How can a small helical protein grip a surface made largely of loops, where alanines and glycines offer little side chain to hold and hydrophobic groups lie among charged ones? This is the problem posed by a site on a bacterial DUF2190 domain-containing protein. A partner must cover nonpolar atoms without leaving buried polar groups unpaired.

The target sequence, possibly one domain of the protein: MSVSNHILTTTYTAAGTIDQYRIVKFGSSDNTVIEAIAATDRLVGVAYIPGVSGTQKVSGDRLEVVLSGVAELKAGGTITRGDLVTSDANGQAVVAAPGAGVNNQAIGKALVSALSGDVFPVLLAPQQIQGAA

The starting design, a minibinder of 66 residues in three helices: GPSAAELRQEGLRIQRILTELFEGASPAMQKEIKKAAKIAQRVEQTGVEPSAAEYRLMRETIRRAQ

Predicted complex (target, then binder):
Amino acid sequence: MSVSNHILTTTYTAAGTIDQYRIVKFGSSDNTVIEAIAATDRLVGVAYIPGVSGTQKVSGDRLEVVLSGVAELKAGGTITRGDLVTSDANGQAVVAAPGAGVNNQAIGKALVSALSGDVFPVLLAPQQIQGAA
Amino acid sequence: GPSAAELRQEGLRIQRILTELFEGASPAMQKEIKKAAKIAQRVEQTGVEPSAAEYRLMRETIRRAQ
Repeated sequence: MSVSNHILTTTYTAAGTIDQYRIVKFGSSDNTVIEAIAATDRLVGVAYIPGVSGTQKVSGDRLEVVLSGVAELKAGGTITRGDLVTSDANGQAVVAAPGAGVNNQAIGKALVSALSGDVFPVLLAPQQIQGAA
Repeated sequence: GPSAAELRQEGLRIQRILTELFEGASPAMQKEIKKAAKIAQRVEQTGVEPSAAEYRLMRETIRRAQ
């Protein structure tokens, strides 16, 4: 069973379809967010969408975004405890492994190991990392 | 053929274009953009040349989303 401890949440307007446990990025207008689709996106936090399985937010909906604390994310690949994670093309957490000279926007640090499809806790700690040669 | 470094750079460029197009696209086009973005991210991360079908998917997605 995964755990969470949301320290700071803020309400945003969805600028597209957003699923539970996904990383979101800033939209084109102030106070909007949309699912992240790349490790280079300007990551904001993690969507918090309580409800029945499969509940989504759509453009124009209001949602809470976890900005700080421990949030549950869906893994998009294999994660090892302690990895810095970023977004894949579906707003899912993957290891931040930028190529040489490439910057990734990391959303936080994995608190446990996870396999693709798992929901797992991440300590939110937004930062930029650059790939070494 | 292109080098691994050239492929990584191309993958990154495609990701940036798709990210710029994503928010304004229709829901159906957003699903297609995500498919293309997955390929572009893999190319940027691995430097491995995508298949001809994958090149077409990325190029056509960008064209239709413009």

Every structure and binding outcome here is computed from a model of the complex rather than measured. Each candidate adds one mutation to the running best, which is initially the starting design.

## Candidate 1: Phe22→His

Phe22→His, in binder helix 1, underperforms in silico. Histidine still lies against target Ile34 and Ile37 and adds a hydrogen bond to target Lys25. That bond apparently does not repay the cost of placing a smaller, more polar ring on hydrophobic side chains.

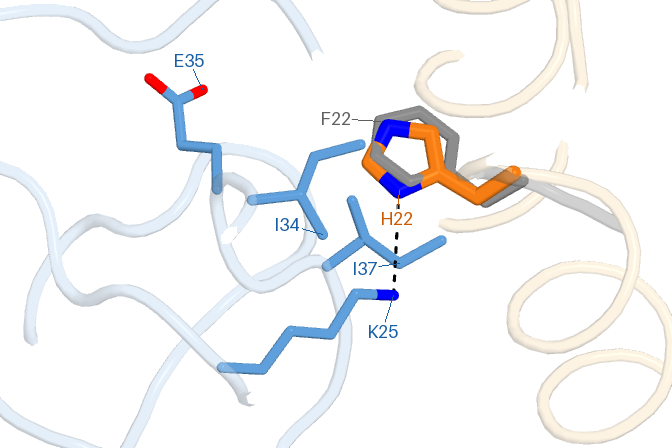
Phe22→His, with the old side chain gray, the new one orange, and target Lys25, Ile34, Glu35 and Ile37 blue. Dashes in these pictures mark polar contacts in a single prediction; the text counts only contacts that most of the models share.

## Candidate 2: Glu23→Gln

Glu23→Gln, in the loop after binder helix 1, brings a large predicted loss. Glutamate nestles among target Ala15, Gly27, Ser28 and Ile34, hydrogen-bonding to the serine's backbone and side chain. Glutamine yields no reliable binding pose despite its similar size, suggesting that the pocket prefers a charged acceptor to a neutral amide.

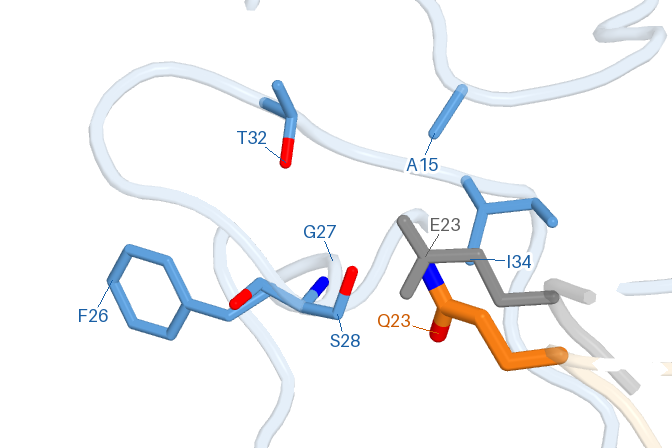
Glu23→Gln beside target Ala15, Gly27, Ser28 and Ile34.

## Candidate 3: Glu23→Thr

With Glu23→Thr, predicted affinity decreases sharply. The binder can no longer be placed with confidence. Short, branched threonine probably cannot span the distance that glutamate covers to target Ser28.

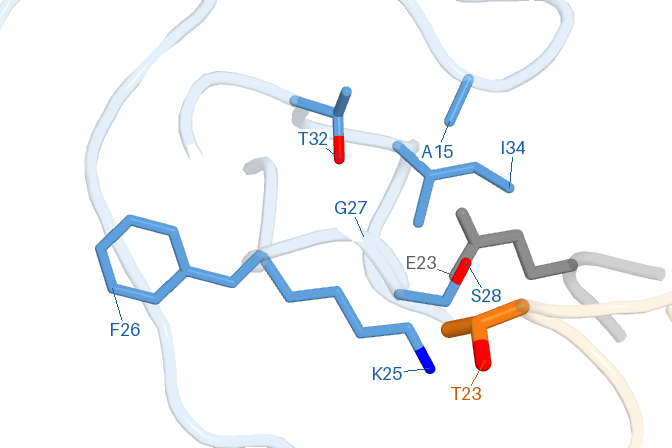
Glu23→Thr near target Ala15, Lys25, Gly27, Ser28 and Ile34.

## Candidate 4: Leu12→Arg

Leu12→Arg, in helix 1, gives a predicted loss. Leucine only grazes target Thr40, whereas arginine rests on target Thr40 and Val102. More contact is not necessarily better: partly burying a charge without a salt bridge may cost more than the packing returns.

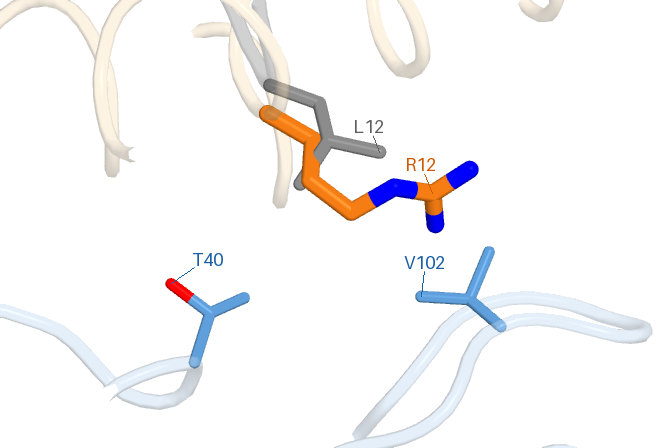
Leu12→Arg with target Thr40 and Val102.

## Candidate 5: Ala37→Phe

The helix 2 mutation Ala37→Phe underperforms severely in silico. The alanine lightly brushes target Ile37 and Ala89, and no trustworthy complex emerges with phenylalanine. A gap that admits a methyl group is probably too narrow for a ring.

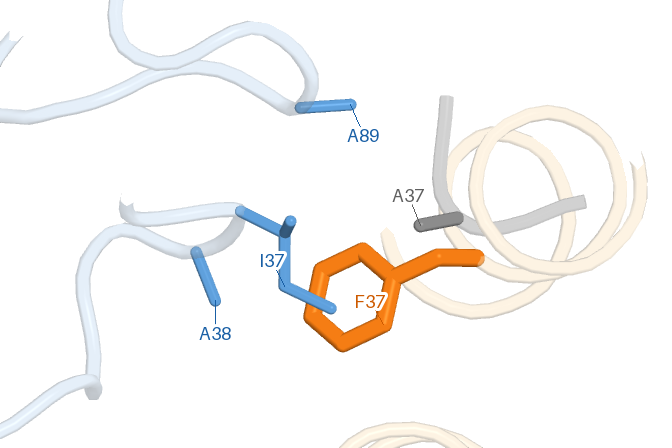
Ala37→Phe opposite target Ile37, Ala38 and Ala89.

## Candidate 6: Glu23→Met

A large predicted loss follows Glu23→Met. The binder's placement becomes uncertain. Methionine could in principle imitate glutamate's packing on target Ala15 and Ile34, but not its hydrogen bonds to target Ser28, so length alone seems insufficient.

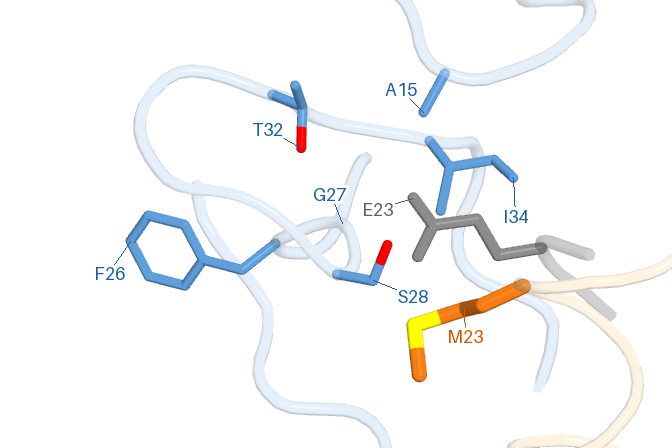
Glu23→Met with target Ala15, Gly27, Ser28 and Ile34.

## Candidate 7: Thr19→Arg

Predicted affinity decreases steeply with Thr19→Arg in helix 1. Threonine hydrogen-bonds to target Asp41. Arginine might seem a natural partner for that acid, yet it leaves no dependable pose, perhaps because it is too long for the spacing.

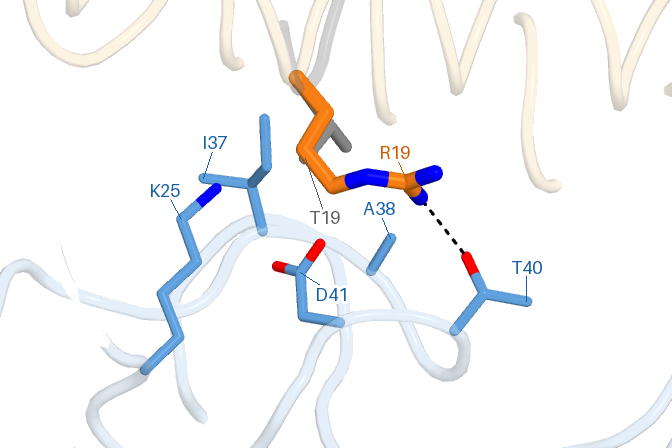
Thr19→Arg near target Lys25, Ile37, Ala38, Thr40 and Asp41.

## Candidate 8: Lys34→Met

Lys34→Met, in helix 2, produces a large predicted loss. Lysine forms a salt bridge with target Glu35 while leaning on target Ile37. Methionine keeps a long nonpolar chain but gives no convincing pose, which points to the importance of the charge.

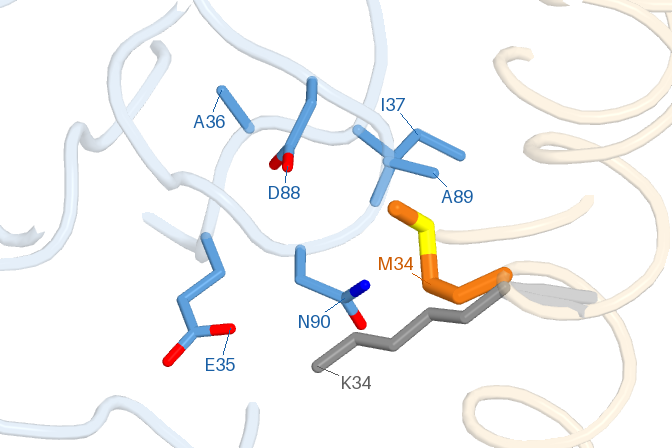
Lys34→Met, laid onto the earlier design's pose, near target Glu35, Ile37 and Ala89.

## Candidate 9: Phe22→Trp

Phe22→Trp underperforms the running best in silico. Tryptophan retains the packing on target Ile34 and Ile37 and hydrogen-bonds to the backbone of target Glu35. Binder Arg8 and Glu44 gain contact with target Gly99 and Val102, respectively, but binder Lys34 leaves target Ile37. The larger ring may shift the interface unfavorably.

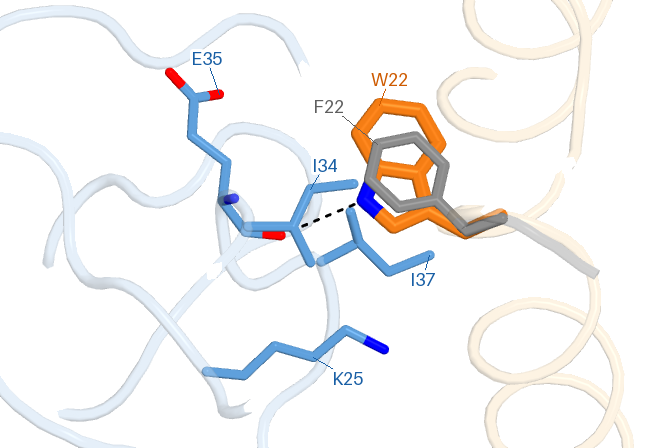
Phe22→Trp beside target Lys25, Ile34, Glu35 and Ile37.

## Candidate 10: Lys34→Thr

Lys34→Thr greatly decreases predicted affinity. No well-defined complex remains. Threonine has neither lysine's charge for target Glu35 nor, probably, its reach toward target Ile37.

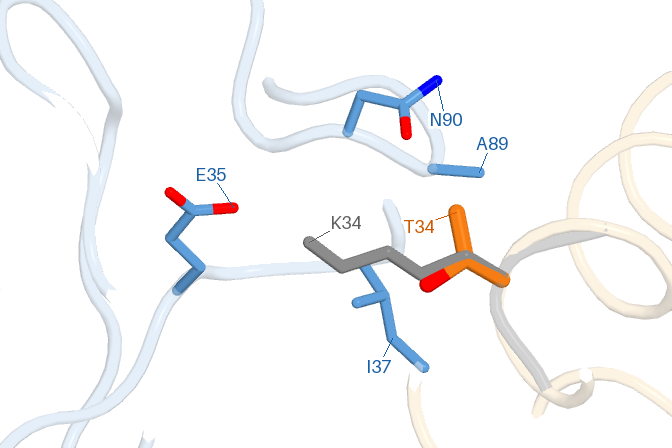
Lys34→Thr, superimposed on the earlier design's pose, with target Glu35, Ile37, Ala89 and Asn90.

## Candidate 11: Glu44→Arg

Reversing a helix 2 charge with Glu44→Arg gives a predicted loss. Glutamate only skims target Gly99 and Val102. Arginine settles on that valine, and binder Gln41 gains a hydrogen bond to the backbone of target Ala39. These added contacts do not explain the loss.

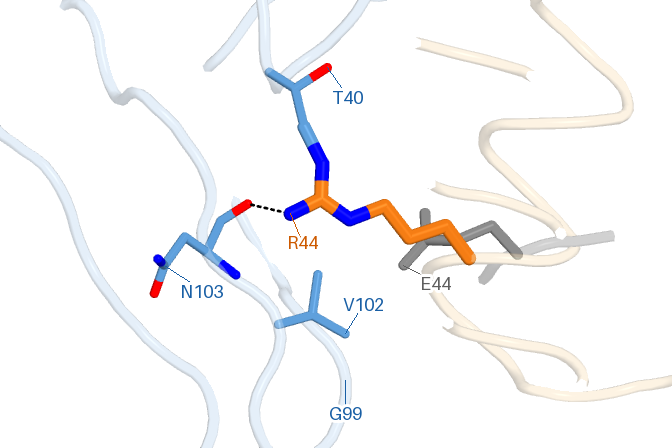
Glu44→Arg near target Thr40, Gly99, Val102 and Asn103.

## Candidate 12: Arg59→Glu

Arg59→Glu, in helix 3, outperforms the starting design in silico and becomes the running best. Neither side chain makes persistent contact with the target, so direct contacts cannot account for the gain. An effect on the binder's charge balance or fold is possible.

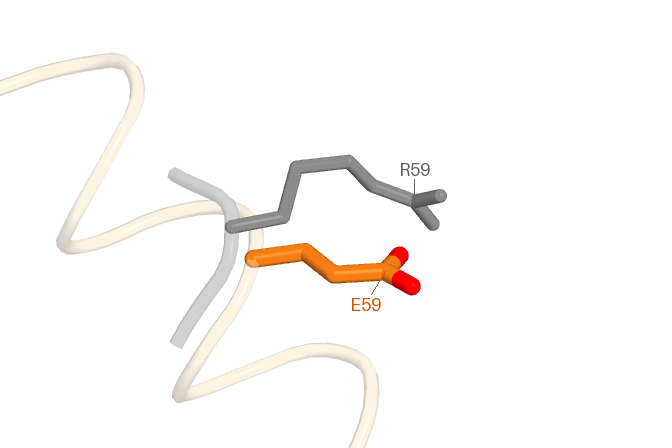
Arg59→Glu, with no target residue close enough to draw.

## Candidate 13: Glu44→Lys

Added to the Glu59 design, Glu44→Lys causes a large predicted loss. In this running best, binder Glu44 hydrogen-bonds to the backbone of target Gly99; with lysine, the pose is unreliable. Lysine cannot replace a side-chain acceptor and, taken with arginine, suggests that positive charge suits this position poorly.

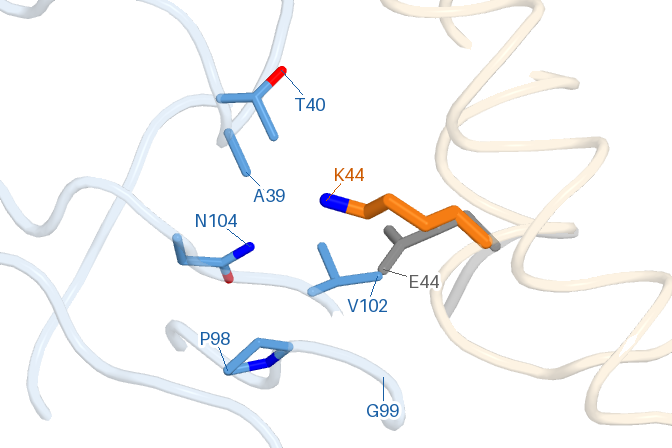
Glu44→Lys near target Thr40, Pro98, Gly99 and Val102.

## Candidate 14: Glu23→Asn

Glu23→Asn underperforms by a wide margin in silico. Asparagine hydrogen-bonds to target Lys25 but gives up glutamate's packing and its bonds to target Ser28. Together with glutamine, threonine and methionine, it implies that this position needs both reach and a carboxylate.

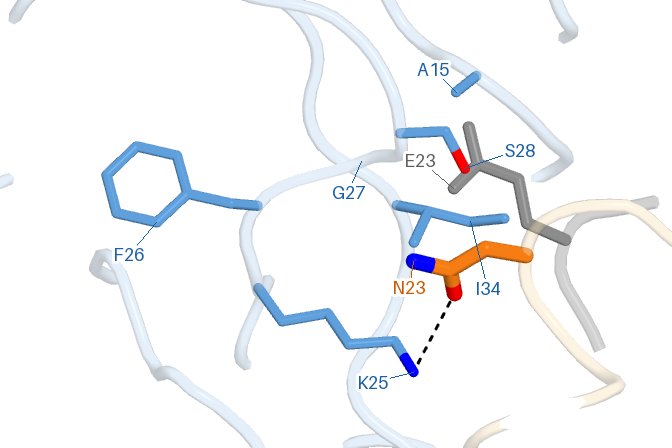
Glu23→Asn with target Ala15, Lys25, Gly27, Ser28 and Ile34.

## Candidate 15: Ile17→Arg

Predicted affinity is essentially unchanged by Ile17→Arg in helix 1. Neither residue steadily engages the target, which may be why so different a side chain is tolerated. The mutation is not carried forward.

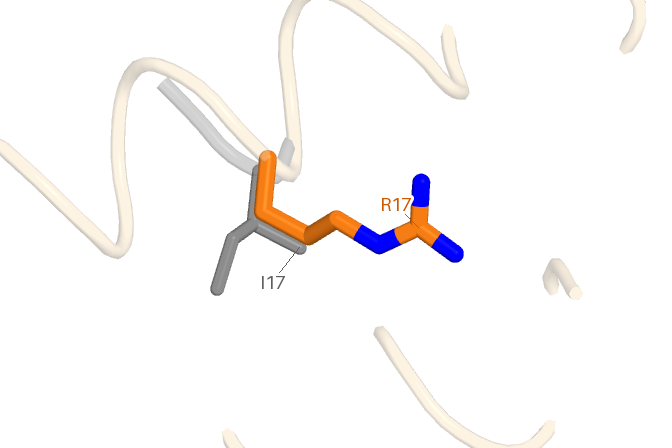
Ile17→Arg, with no target residue within drawing range.

## Candidate 16: Ala52→Pro

Ala52→Pro roughly matches the running best in silico and is not kept. Neither residue has a lasting target contact. Proline often disrupts helices, but its place near the start of helix 3 probably makes it harmless.

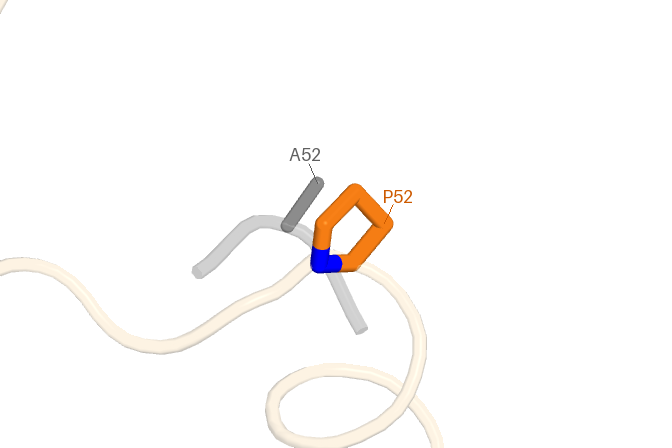
Ala52→Pro, with no target residue near enough to show.

## Candidate 17: Arg8→Tyr

Predicted affinity increases with Arg8→Tyr in helix 1, which joins Glu59 in the running best. Arginine scarcely reaches target Gly99, whereas tyrosine lies against target Gly99 and Ala100. A flat ring plausibly suits the exposed backbone of these small residues.

The surroundings also adjust and may contribute. Binder Leu12 now packs against target Thr40, while binder Glu44 gains a backbone-to-backbone hydrogen bond with target Gly99 and contact with target Val102. Binder Gln41 loses its packing on target Asp88 and its bond to the backbone of target Ala89.

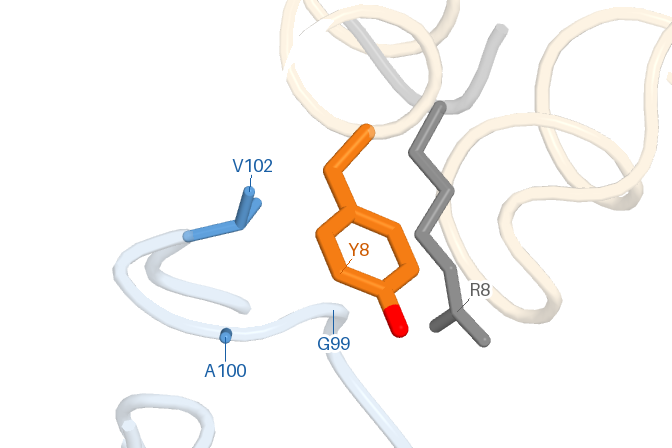
Arg8→Tyr beside target Gly99, Ala100 and Val102.

## Candidate 18: Ala37→Met

Ala37→Met brings a large predicted loss. Where alanine hardly meets target Ile37 and Ala89, methionine presses against both and against target Ala38, while binder Leu12 loses its packing on target Thr40. As with phenylalanine, extra bulk here may wedge the partners apart.

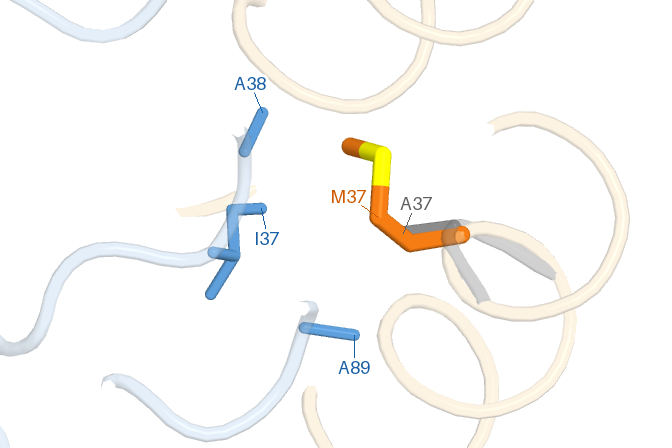
Ala37→Met opposite target Ile37, Ala38 and Ala89.

## The resulting design and its lessons

The overall best is candidate 17, whose Arg8→Tyr and Arg59→Glu together give a large predicted gain over the start and a confidently modelled interface.

Its sequence: GPSAAELYQEGLRIQRILTELFEGASPAMQKEIKKAAKIAQRVEQTGVEPSAAEYRLMEETIRRAQ

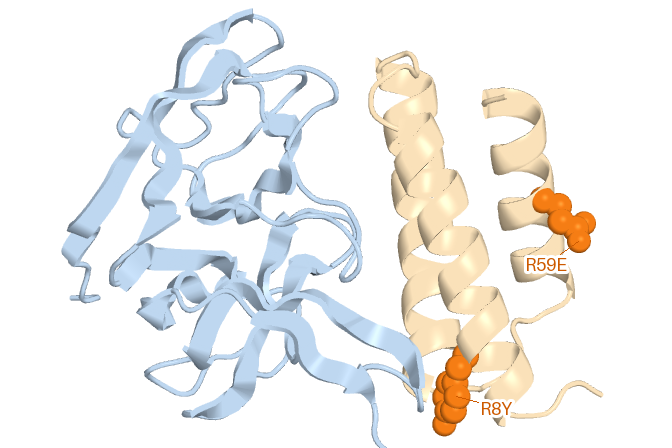
The final complex, with the target pale blue, the binder pale orange, and the side chains from Arg8→Tyr and Arg59→Glu as orange spheres.

The predictions favor well-spaced polar anchors around a small hydrophobic patch. Binder Glu23 supplies a long carboxylate for target Ser28, binder Lys34 a positive charge for target Glu35, and binder Thr19 a compact hydrogen-bonding group for target Asp41. On target Ile34 and Ile37, binder Phe22 is preferred to histidine or tryptophan.

Along the target's Gly99 loop, the models favor an aromatic tyrosine at binder position 8 and glutamate at 44, with nonpolar leucine at 12 covering target Thr40 and Val102. Binder Gln15 rests on target Ala38, and binder Gln41 hydrogen-bonds to the backbone of target Ser87, although neither glutamine is tested by mutation. Away from the interface, glutamate is preferred to arginine at binder position 59, for unclear reasons.

The predictions argue against bulk at binder position 37, long positive side chains at 12, 19 and 44, and removing the charge at 23 or 34. They favor extending the interface where the existing anchors can stay in place.